Changing a nanobody against an RTX toxin-activating lysine-acyltransferase

The target was an RTX toxin-activating lysine-acyltransferase from Pseudomonadota: MLPAIESNQYVLLKRDGFPIAFCSWANLNLENEIKYLDDVASLVADDWTSGDRRWFIDWIAPFGDSDALYKHMRDNFPNELFRAIRVDPDSRVGKISEFHGGKIDKKLASKIFQQYHFELMSELKNKQNFKFSLVNS

The starting nanobody, numbered sequentially rather than by an antibody scheme, was: DVQLQESGGGLVQAGGSLRLSCAASGSVLSFIFMGWWRQAPGKEREFVARINKDGFSILADSVKGRFTISIDSAENTLALQMNRLKPEDTAVYYCFALGDDEYWGQGTQVTVSS

Predicted structure:
């Protein structure tokens, strides 16, 4: 919301001069990504420009224009990758989705997301190993 | 077709320093990631560090505070500065780049003697 505007990390899509869809994103470092995945309400303004790991924060299309927003993002951010936490409205379970711009090959996008996932898992494992070692020693 | 060539490996005593370089046949700024992995005899290949074209880096916990990864756009090279080297840093170090595909160098040997 306000952090998106201050960092200029948003798109407001209009039809005939009227807003129809809005999205925003944060560029997180690894620490802030872990914080966000633990609690989606945890980010503060300075976190939004902390690194290279992009996450959609808001995705709002109240009139059914989500596909138009999606196409706009693929066309206007053709070399960019994003992730999102999406809540299943029936189960209320969060799912991670992956987005890549229209010029990125699907195999390349998959490798980049695999690298981000590897980095996340390595950091979480190291923290667990550290805590386990301290308790047992 | 991208070619990666490592240099700067060698033998060094514990506590010493080495600087590895990786030359690329294309622009180093054209890759999404460049980085280093290493493999000691009888062990799996281990992540060391990566950097993106904007300078954001990740280092493995085992090398944080001792190693620095950087891109030298003037020389068109990726560098790994290795300080306070330990015998457990002994390995073949591989340059890695992720762009339109995944690219690997041939490796350079680093040996740290006690």
């Amino acid at each position: 919301m306000l952090p998106a505007i201050e960092s200029n990390q948003y798109v407001l899509l209009k039809r005939d001069g009227f807003p129809i869809a809005f999205c925003s994103w944060a560029n997180l470092n690894l620490e802030n990504e872990i914080k966000y995945l633990d609690d989606v309400a945890s980010l503060v303004a300075d976190d939004w420009t902390s690194g290279d790991r992009r996450w959609f924060i808001d995705w709002i299309a109240p009139f059914g224009d989500s596909d138009a927003l999606y196409k706009h993002m693929r066309d206007n951010f053709p070399n960019e990758l994003f992730r999102a936490i999406r809540v299943d409205p029936d189960s209320r379970v969060g799912k991670i989705s992956e987005f890549h711009g229209g010029k990125i090959d699907k195999k390349l996008a998959s490798k980049i997301f695999q690298q981000y996932h590897f980095e996340l898992m390595s950091e979480l494992k190291n923290k667990q190993n550290f805590k386990f070692s301290l308790v047992n020693s | 077709d991208v070619q990666l060539q490592e240099s700067g490996g060698g033998l060094v005593q514990a506590g010493g320093s080495l600087r590895l370089s990786c030359a690329a046949s294309g622009s180093v700024l054209s890759f999404i990631f460049m980085g280093w992995w290493r493999q000691a005899p009888g062990k799996e290949r281990e992540f060391v560090a990566r950097i993106n074209k904007d300078g954001f880096s990740i280092l493995a916990d085992s090398v944080k505070g001792r190693f620095t990864i950087s891109i030298d756009s003037a020389e068109n090279t990726l560098a790994l500065q290795m300080n306070r080297l330990k015998p457990e840093d002994t390995a073949v170090y591989y340059c890695f780049a992720l762009g339109d595909d995944e690219y690997w160098g041939q490796g350079t040997q680093v040996t740290v003697s006690s």

All structures and binding outcomes here were computed predictions, and none was measured.

The first step put threonine in place of Ile58 in the binder's CDR2. Think of it as a predicted upgrade to binding, and it became the current lead. Isoleucine had rested against target Leu30 and Glu119, whereas threonine kept only Leu30. The pose shifted: binder Trp37 reached target Ser122, and binder Phe47 traded target Phe118 for Glu119 and a backbone hydrogen bond to Ser122. Binder Asp61 lost its hydrogen bond to target Asn126. A smaller, more polar residue may have let the framework settle more favorably.

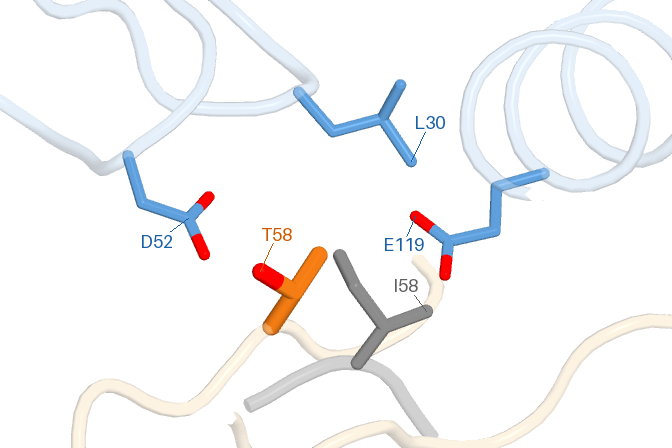
Threonine in place of Ile58, with the old side chain gray, the new one orange, and target Leu30, Asp52 and Glu119 blue. Each close-up shows one of several predicted models, with close polar atoms joined by dashes; a bond that most other predictions lack is treated as absent in the text.

The second step combined histidine in place of Arg50 in CDR2 with tyrosine in place of Leu98 in CDR3. Predicted affinity fell far below that of the current lead, and both were dropped. Arginine had formed salt bridges with target Asp52 and Glu119, while leucine had touched target Lys111 and Ile112. The variant could not be placed reliably, and this step could not divide the blame.

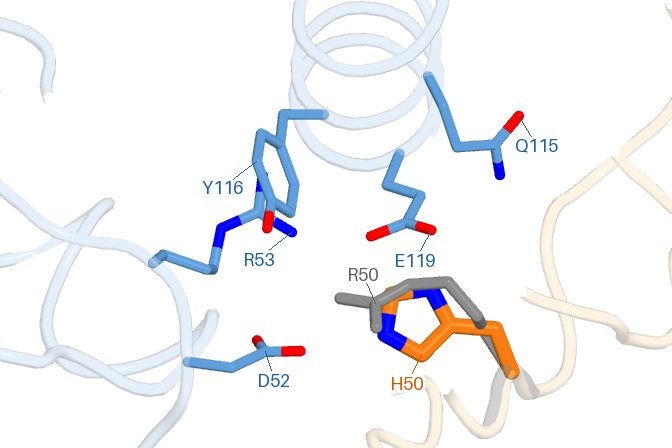
Histidine in place of Arg50, overlaid on the earlier pose, with target Asp52, Arg53, Gln115, Tyr116 and Glu119.

The third step tried tyrosine in place of Arg50 alone. Against the target, this variant was predicted to perform far worse than the current lead, so arginine stayed. No dependable pose emerged. Tyrosine, like the mostly neutral histidine, lacks the charge to bridge target Asp52 and Glu119. Those bridges probably outweighed any repulsion between the arginine and nearby target Arg53.

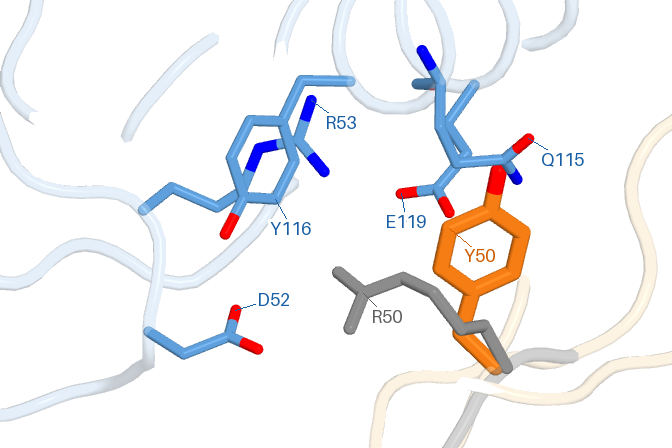
Tyrosine in place of Arg50, overlaid on the earlier pose, with target Asp52, Arg53, Gln115, Tyr116 and Glu119.

For the fourth step, methionine in place of Phe56 in CDR2, the predicted outcome was a gain of affinity, and the change was carried forward. The ring had lain along target loop residues Ser50, Gly51 and Asp52, while methionine touched only Gly51 and Asp52. A flexible chain may have fitted this loop more easily, although the contacts alone did not explain the gain.

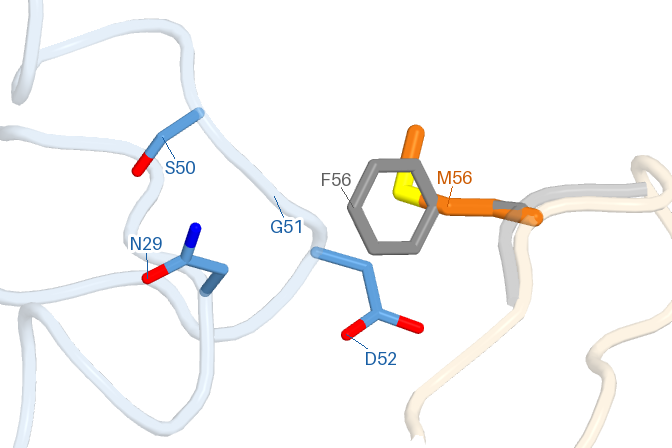
Methionine in place of Phe56, with target Asn29, Ser50, Gly51 and Asp52.

Here is what tyrosine in place of Ile32, in CDR1, did in the fifth step: it left predicted affinity about unchanged, and was not adopted. Tyrosine kept target Ile112 and exchanged Leu108 for Leu81, while binder Arg50 lost its packing against target Glu119. One hydrophobic contact apparently stood in for another.

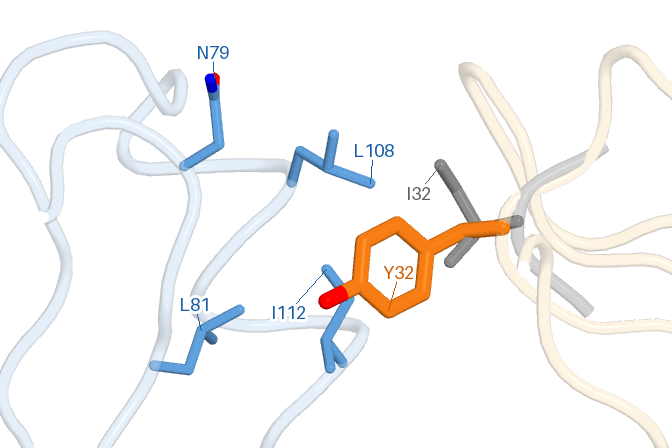
Tyrosine in place of Ile32, with target Asn79, Leu81, Leu108 and Ile112.

The sixth step put histidine in place of Phe33 in CDR1. Think of this as roughly neutral for predicted binding, so phenylalanine stayed. It had nestled against Ile112, Gln115 and Tyr116 on a target helix. Histidine lost Ile112 but added a hydrogen bond to Gln115, which may have offset the lost packing.

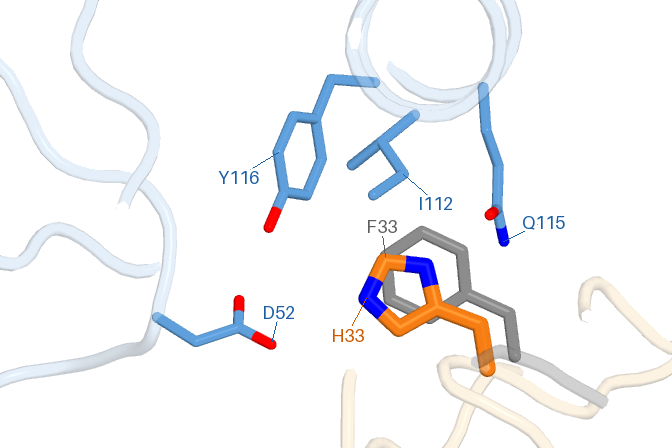
Histidine in place of Phe33, with target Asp52, Ile112, Gln115 and Tyr116.

The seventh step paired aspartate in place of Thr58 with glutamate in place of Asp101 in CDR3. Predicted affinity improved over the current lead, and both changes were kept. Threonine had touched only target Leu30. Aspartate also reached target Asn29, hydrogen-bonded to the Leu30 backbone and formed a salt bridge with Arg53, despite lying near the target's acidic Asp52 and Glu119. Meanwhile, binder Glu101 gave up the salt bridge to target Lys111, and binder Met56 lost target Asp52. The new polar contacts at position 58 offered a plausible explanation, but neither change was made alone.

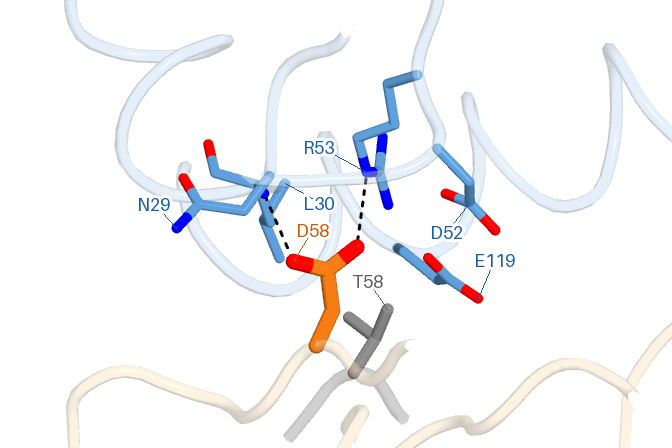
Aspartate in place of Thr58, with target Asn29, Leu30, Asp52, Arg53 and Glu119.

The eighth step tried methionine in place of Glu101. The variant was predicted to perform on par with the current lead and was set aside. Glutamate had only grazed target Lys111, and methionine found no lasting partner, suggesting that the charge here contributed little by this stage.

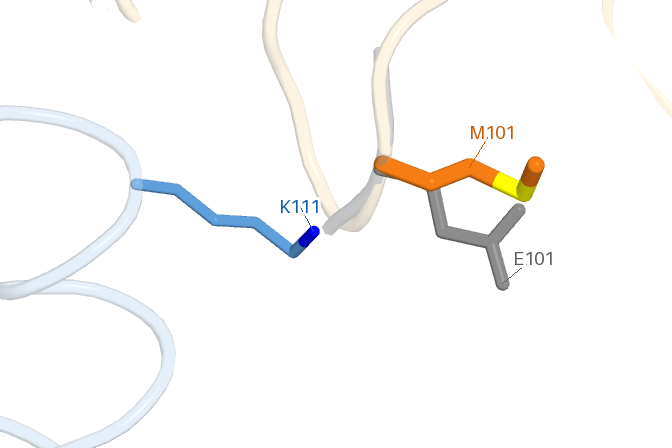
Methionine in place of Glu101, with target Lys111.

For the ninth step, valine in place of Asp58, the predicted outcome was a large loss of affinity, so aspartate remained. Valine touched only target Glu119, and its side chain could replace neither the Arg53 salt bridge nor the bond to the Leu30 backbone. Binder Trp37 lost target Glu119 and Ser122, and binder Glu44 lost its bridge to target Lys125. Binder Met56 regained target Asp52, while target Glu123 paired with binder Lys64 but came close to the like-charged binder Asp61. This single change pointed to aspartate's polar contacts as an anchor for the wider interface.

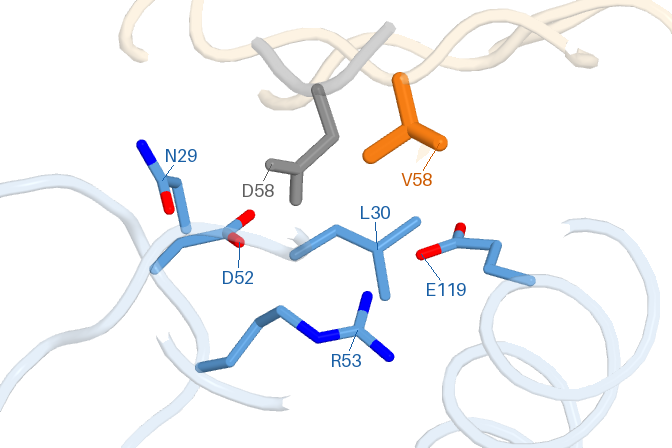
Valine in place of Asp58, with target Asn29, Leu30, Asp52, Arg53 and Glu119.

Here is what tryptophan in place of Phe33 did in the tenth step: it lowered predicted affinity, and was discarded. The larger ring still met target Ile112, Gln115 and Tyr116, but binder Leu98 lost target Lys111. The extra bulk gained no partner and may have disturbed the neighboring packing.

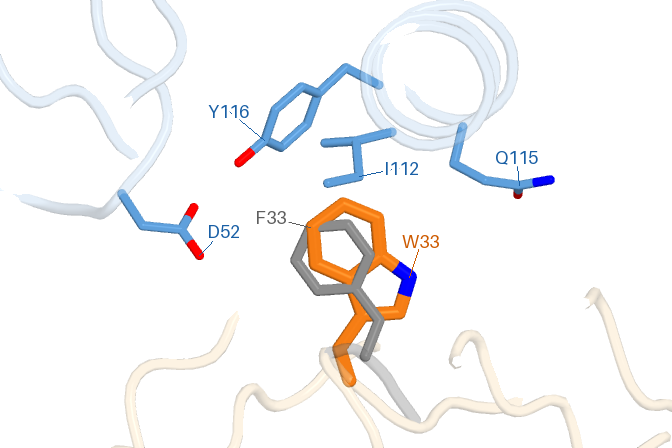
Tryptophan in place of Phe33, with target Asp52, Ile112, Gln115 and Tyr116.

The eleventh step put isoleucine in place of Asn52 in the binder's CDR2. Think of it as about neutral for modelled binding, leaving the current lead as it was. A hydrogen bond to target Asp52 gave way to simple packing against the same residue, so that bond appeared replaceable.

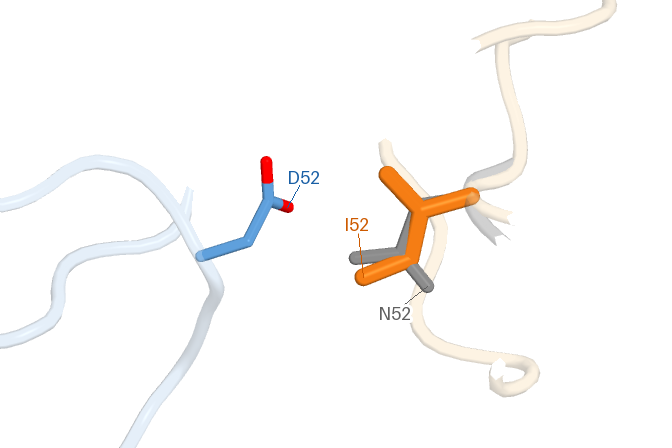
Isoleucine in place of binder Asn52, with target Asp52.

The twelfth step put lysine in place of Phe96 in CDR3. Predicted affinity diminished sharply versus the current lead, and the change was dropped. Phenylalanine had leaned on target Gln115, while the lysine variant yielded no trustworthy pose. Placing a charge where a ring had packed may have been costly, either at the interface or within the nanobody.

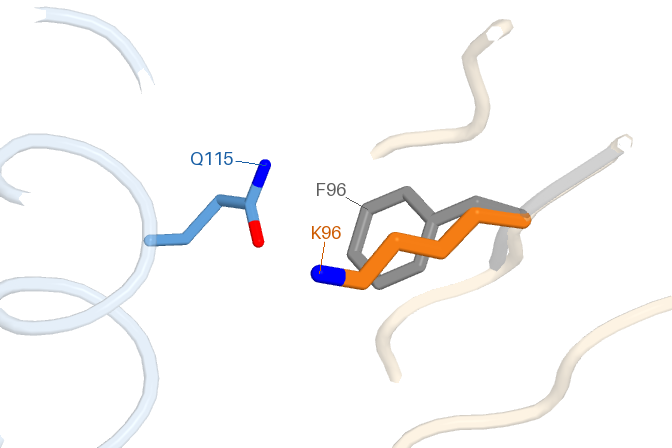
Lysine in place of Phe96, overlaid on the earlier pose, with target Gln115.

The thirteenth step put serine in place of both Phe33 and Asp58. This variant was predicted to perform worse than the current lead and was not kept. Binder Ser33 hydrogen-bonded to target Gln115 but lost the ring's packing along the helix. Binder Ser58 merely brushed target Leu30, without aspartate's polar contacts, and binder Arg50 gained packing against target Gln115. Either serine, or both, could have caused the decline.

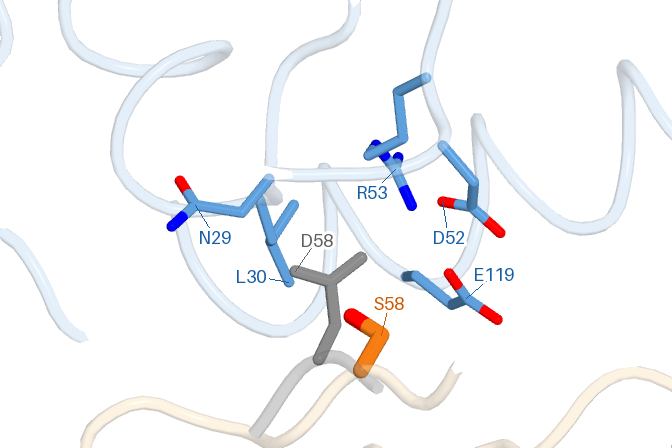
Serine in place of Asp58, with target Asn29, Leu30, Asp52, Arg53 and Glu119.

For the fourteenth step, isoleucine in place of Glu102 in CDR3, the predicted outcome was essentially no change in affinity, and glutamate stayed. It had scarcely reached target Gln114, and isoleucine made no consistent contact, as might be expected at the edge of an interface.

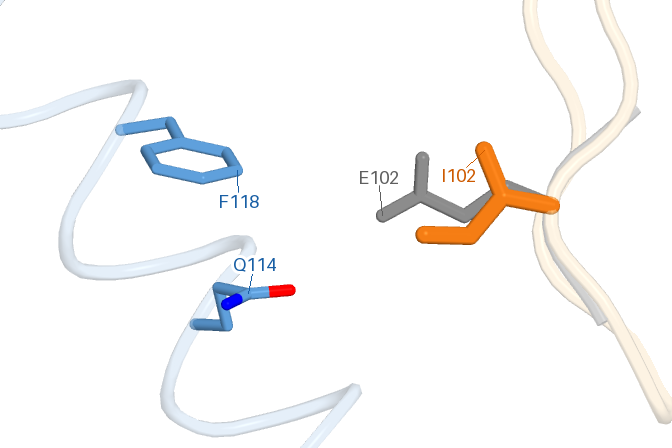
Isoleucine in place of Glu102, with target Gln114 and Phe118.

Here is what isoleucine in place of Leu98 did in the fifteenth step: it lowered predicted affinity, so leucine was retained. Leucine had lain against target Lys111 and Ile112, whereas isoleucine touched Gln115 instead. The two are the same size, but isoleucine branches nearer the backbone, which probably steered it away from leucine's partners.

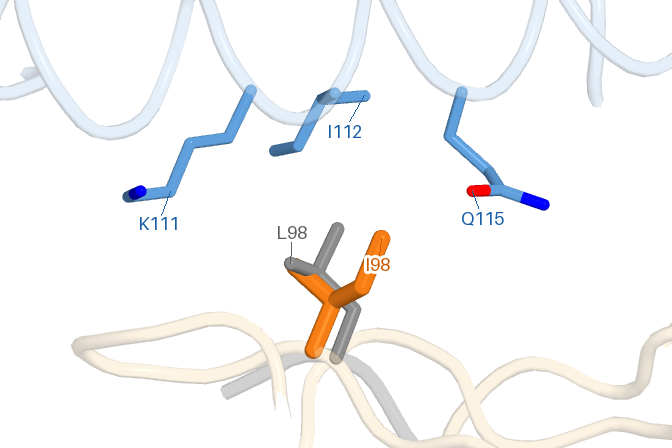
Isoleucine in place of Leu98, with target Lys111, Ile112 and Gln115.

The sixteenth step combined alanine in place of Phe96 with leucine in place of Asp100, both in CDR3. Think of the pair as a large predicted downgrade to binding, and neither was kept. Alanine lost target Gln115, while leucine met target Asn79 where aspartate had only skimmed Lys111. Binder Trp37 also lost target Glu119 and Ser122, and binder Leu98 lost target Ile112. The result fitted a need for the ring at position 96, although leucine may have shared responsibility.

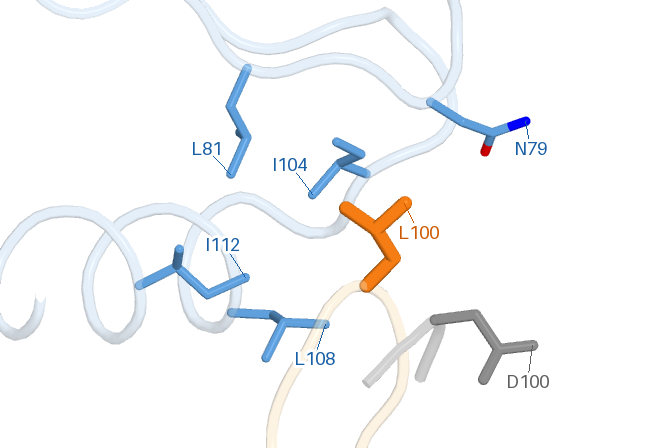
Leucine in place of Asp100, with the old binder overlaid on the new pose beside target Asn79, Leu81, Ile104, Leu108 and Ile112.

The seventeenth step put isoleucine in place of Leu59 in CDR2. Predicted affinity held at about the level of the current lead, which stood. Leucine had made only glancing contact with target Leu30, and isoleucine made none that persisted, so there was probably little to lose.

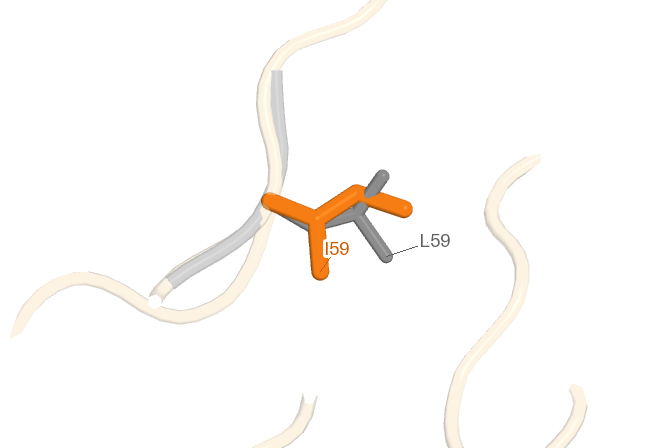
Isoleucine in place of Leu59, with no target residue near enough to draw.

The eighteenth step combined tyrosine in place of Met56 with tryptophan in place of Asp58. Against the target, the variant was predicted to perform far worse than the current lead and was discarded. Tyrosine kept target Gly51 and added Asp52. Tryptophan spread across target Leu30, Phe118, Glu119 and Ser122, without aspartate's polar bonds. The pose moved, and binder Trp37 lost target Phe118, Glu119 and Ser122. Binder Phe47 gained target Phe118, and binder Asp61 approached the like charge of target Glu123. The new tryptophan may have displaced the framework, but its effect was not separated from tyrosine's.

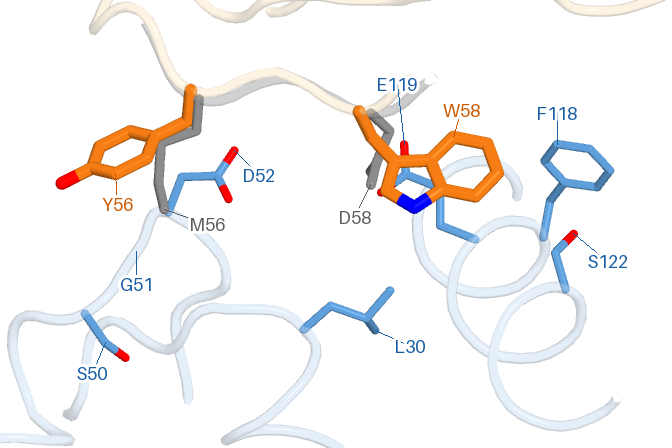
Tryptophan in place of Asp58 and tyrosine in place of Met56, with the old binder overlaid on the new pose beside target Leu30, Ser50, Gly51, Asp52, Phe118, Glu119 and Ser122.

The best design overall came from the seventh step and carried Met56, Asp58 and Glu101. It had a confidently modelled interface and was predicted to bind far better than the start: DVQLQESGGGLVQAGGSLRLSCAASGSVLSFIFMGWWRQAPGKEREFVARINKDGMSDLADSVKGRFTISIDSAENTLALQMNRLKPEDTAVYYCFALGDEEYWGQGTQVTVSS

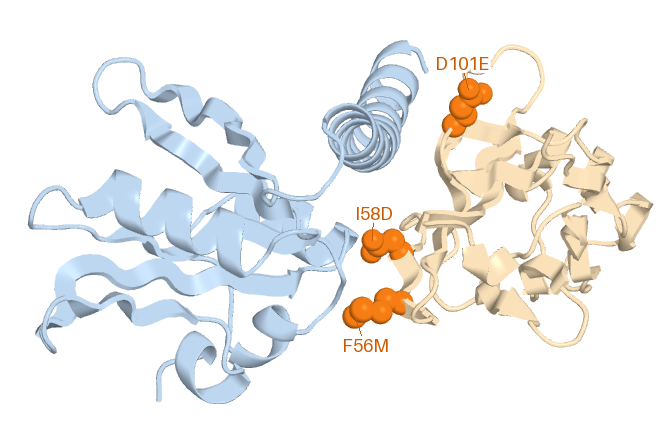
The final complex, with the target pale blue, the binder pale orange and side chains that differ from the start as orange spheres.

The predictions favored complementary charges in CDR2: binder Arg50 facing target Asp52 and Glu119, and binder Asp58 engaging target Arg53 and the Leu30 backbone. Beside target Gly51, they preferred flexible methionine to phenylalanine at binder position 56.

Along the target helix from Lys111 to Tyr116, they favored closely fitted packing from the binder: a medium ring at 33, either phenylalanine or histidine, phenylalanine at 96 and leucine at 98. Framework Trp37 and Phe47 supplied aromatic packing around target Glu119, though neither was varied. Binder positions 32, 52, 59, 101 and 102 tolerated the single changes tried.

The predictions argued against removing the charge at 50 or 58, enlarging the ring at 33, putting lysine at 96 or moving the branch at 98. They favored preserving these charge pairs and snug fits over adding bulk.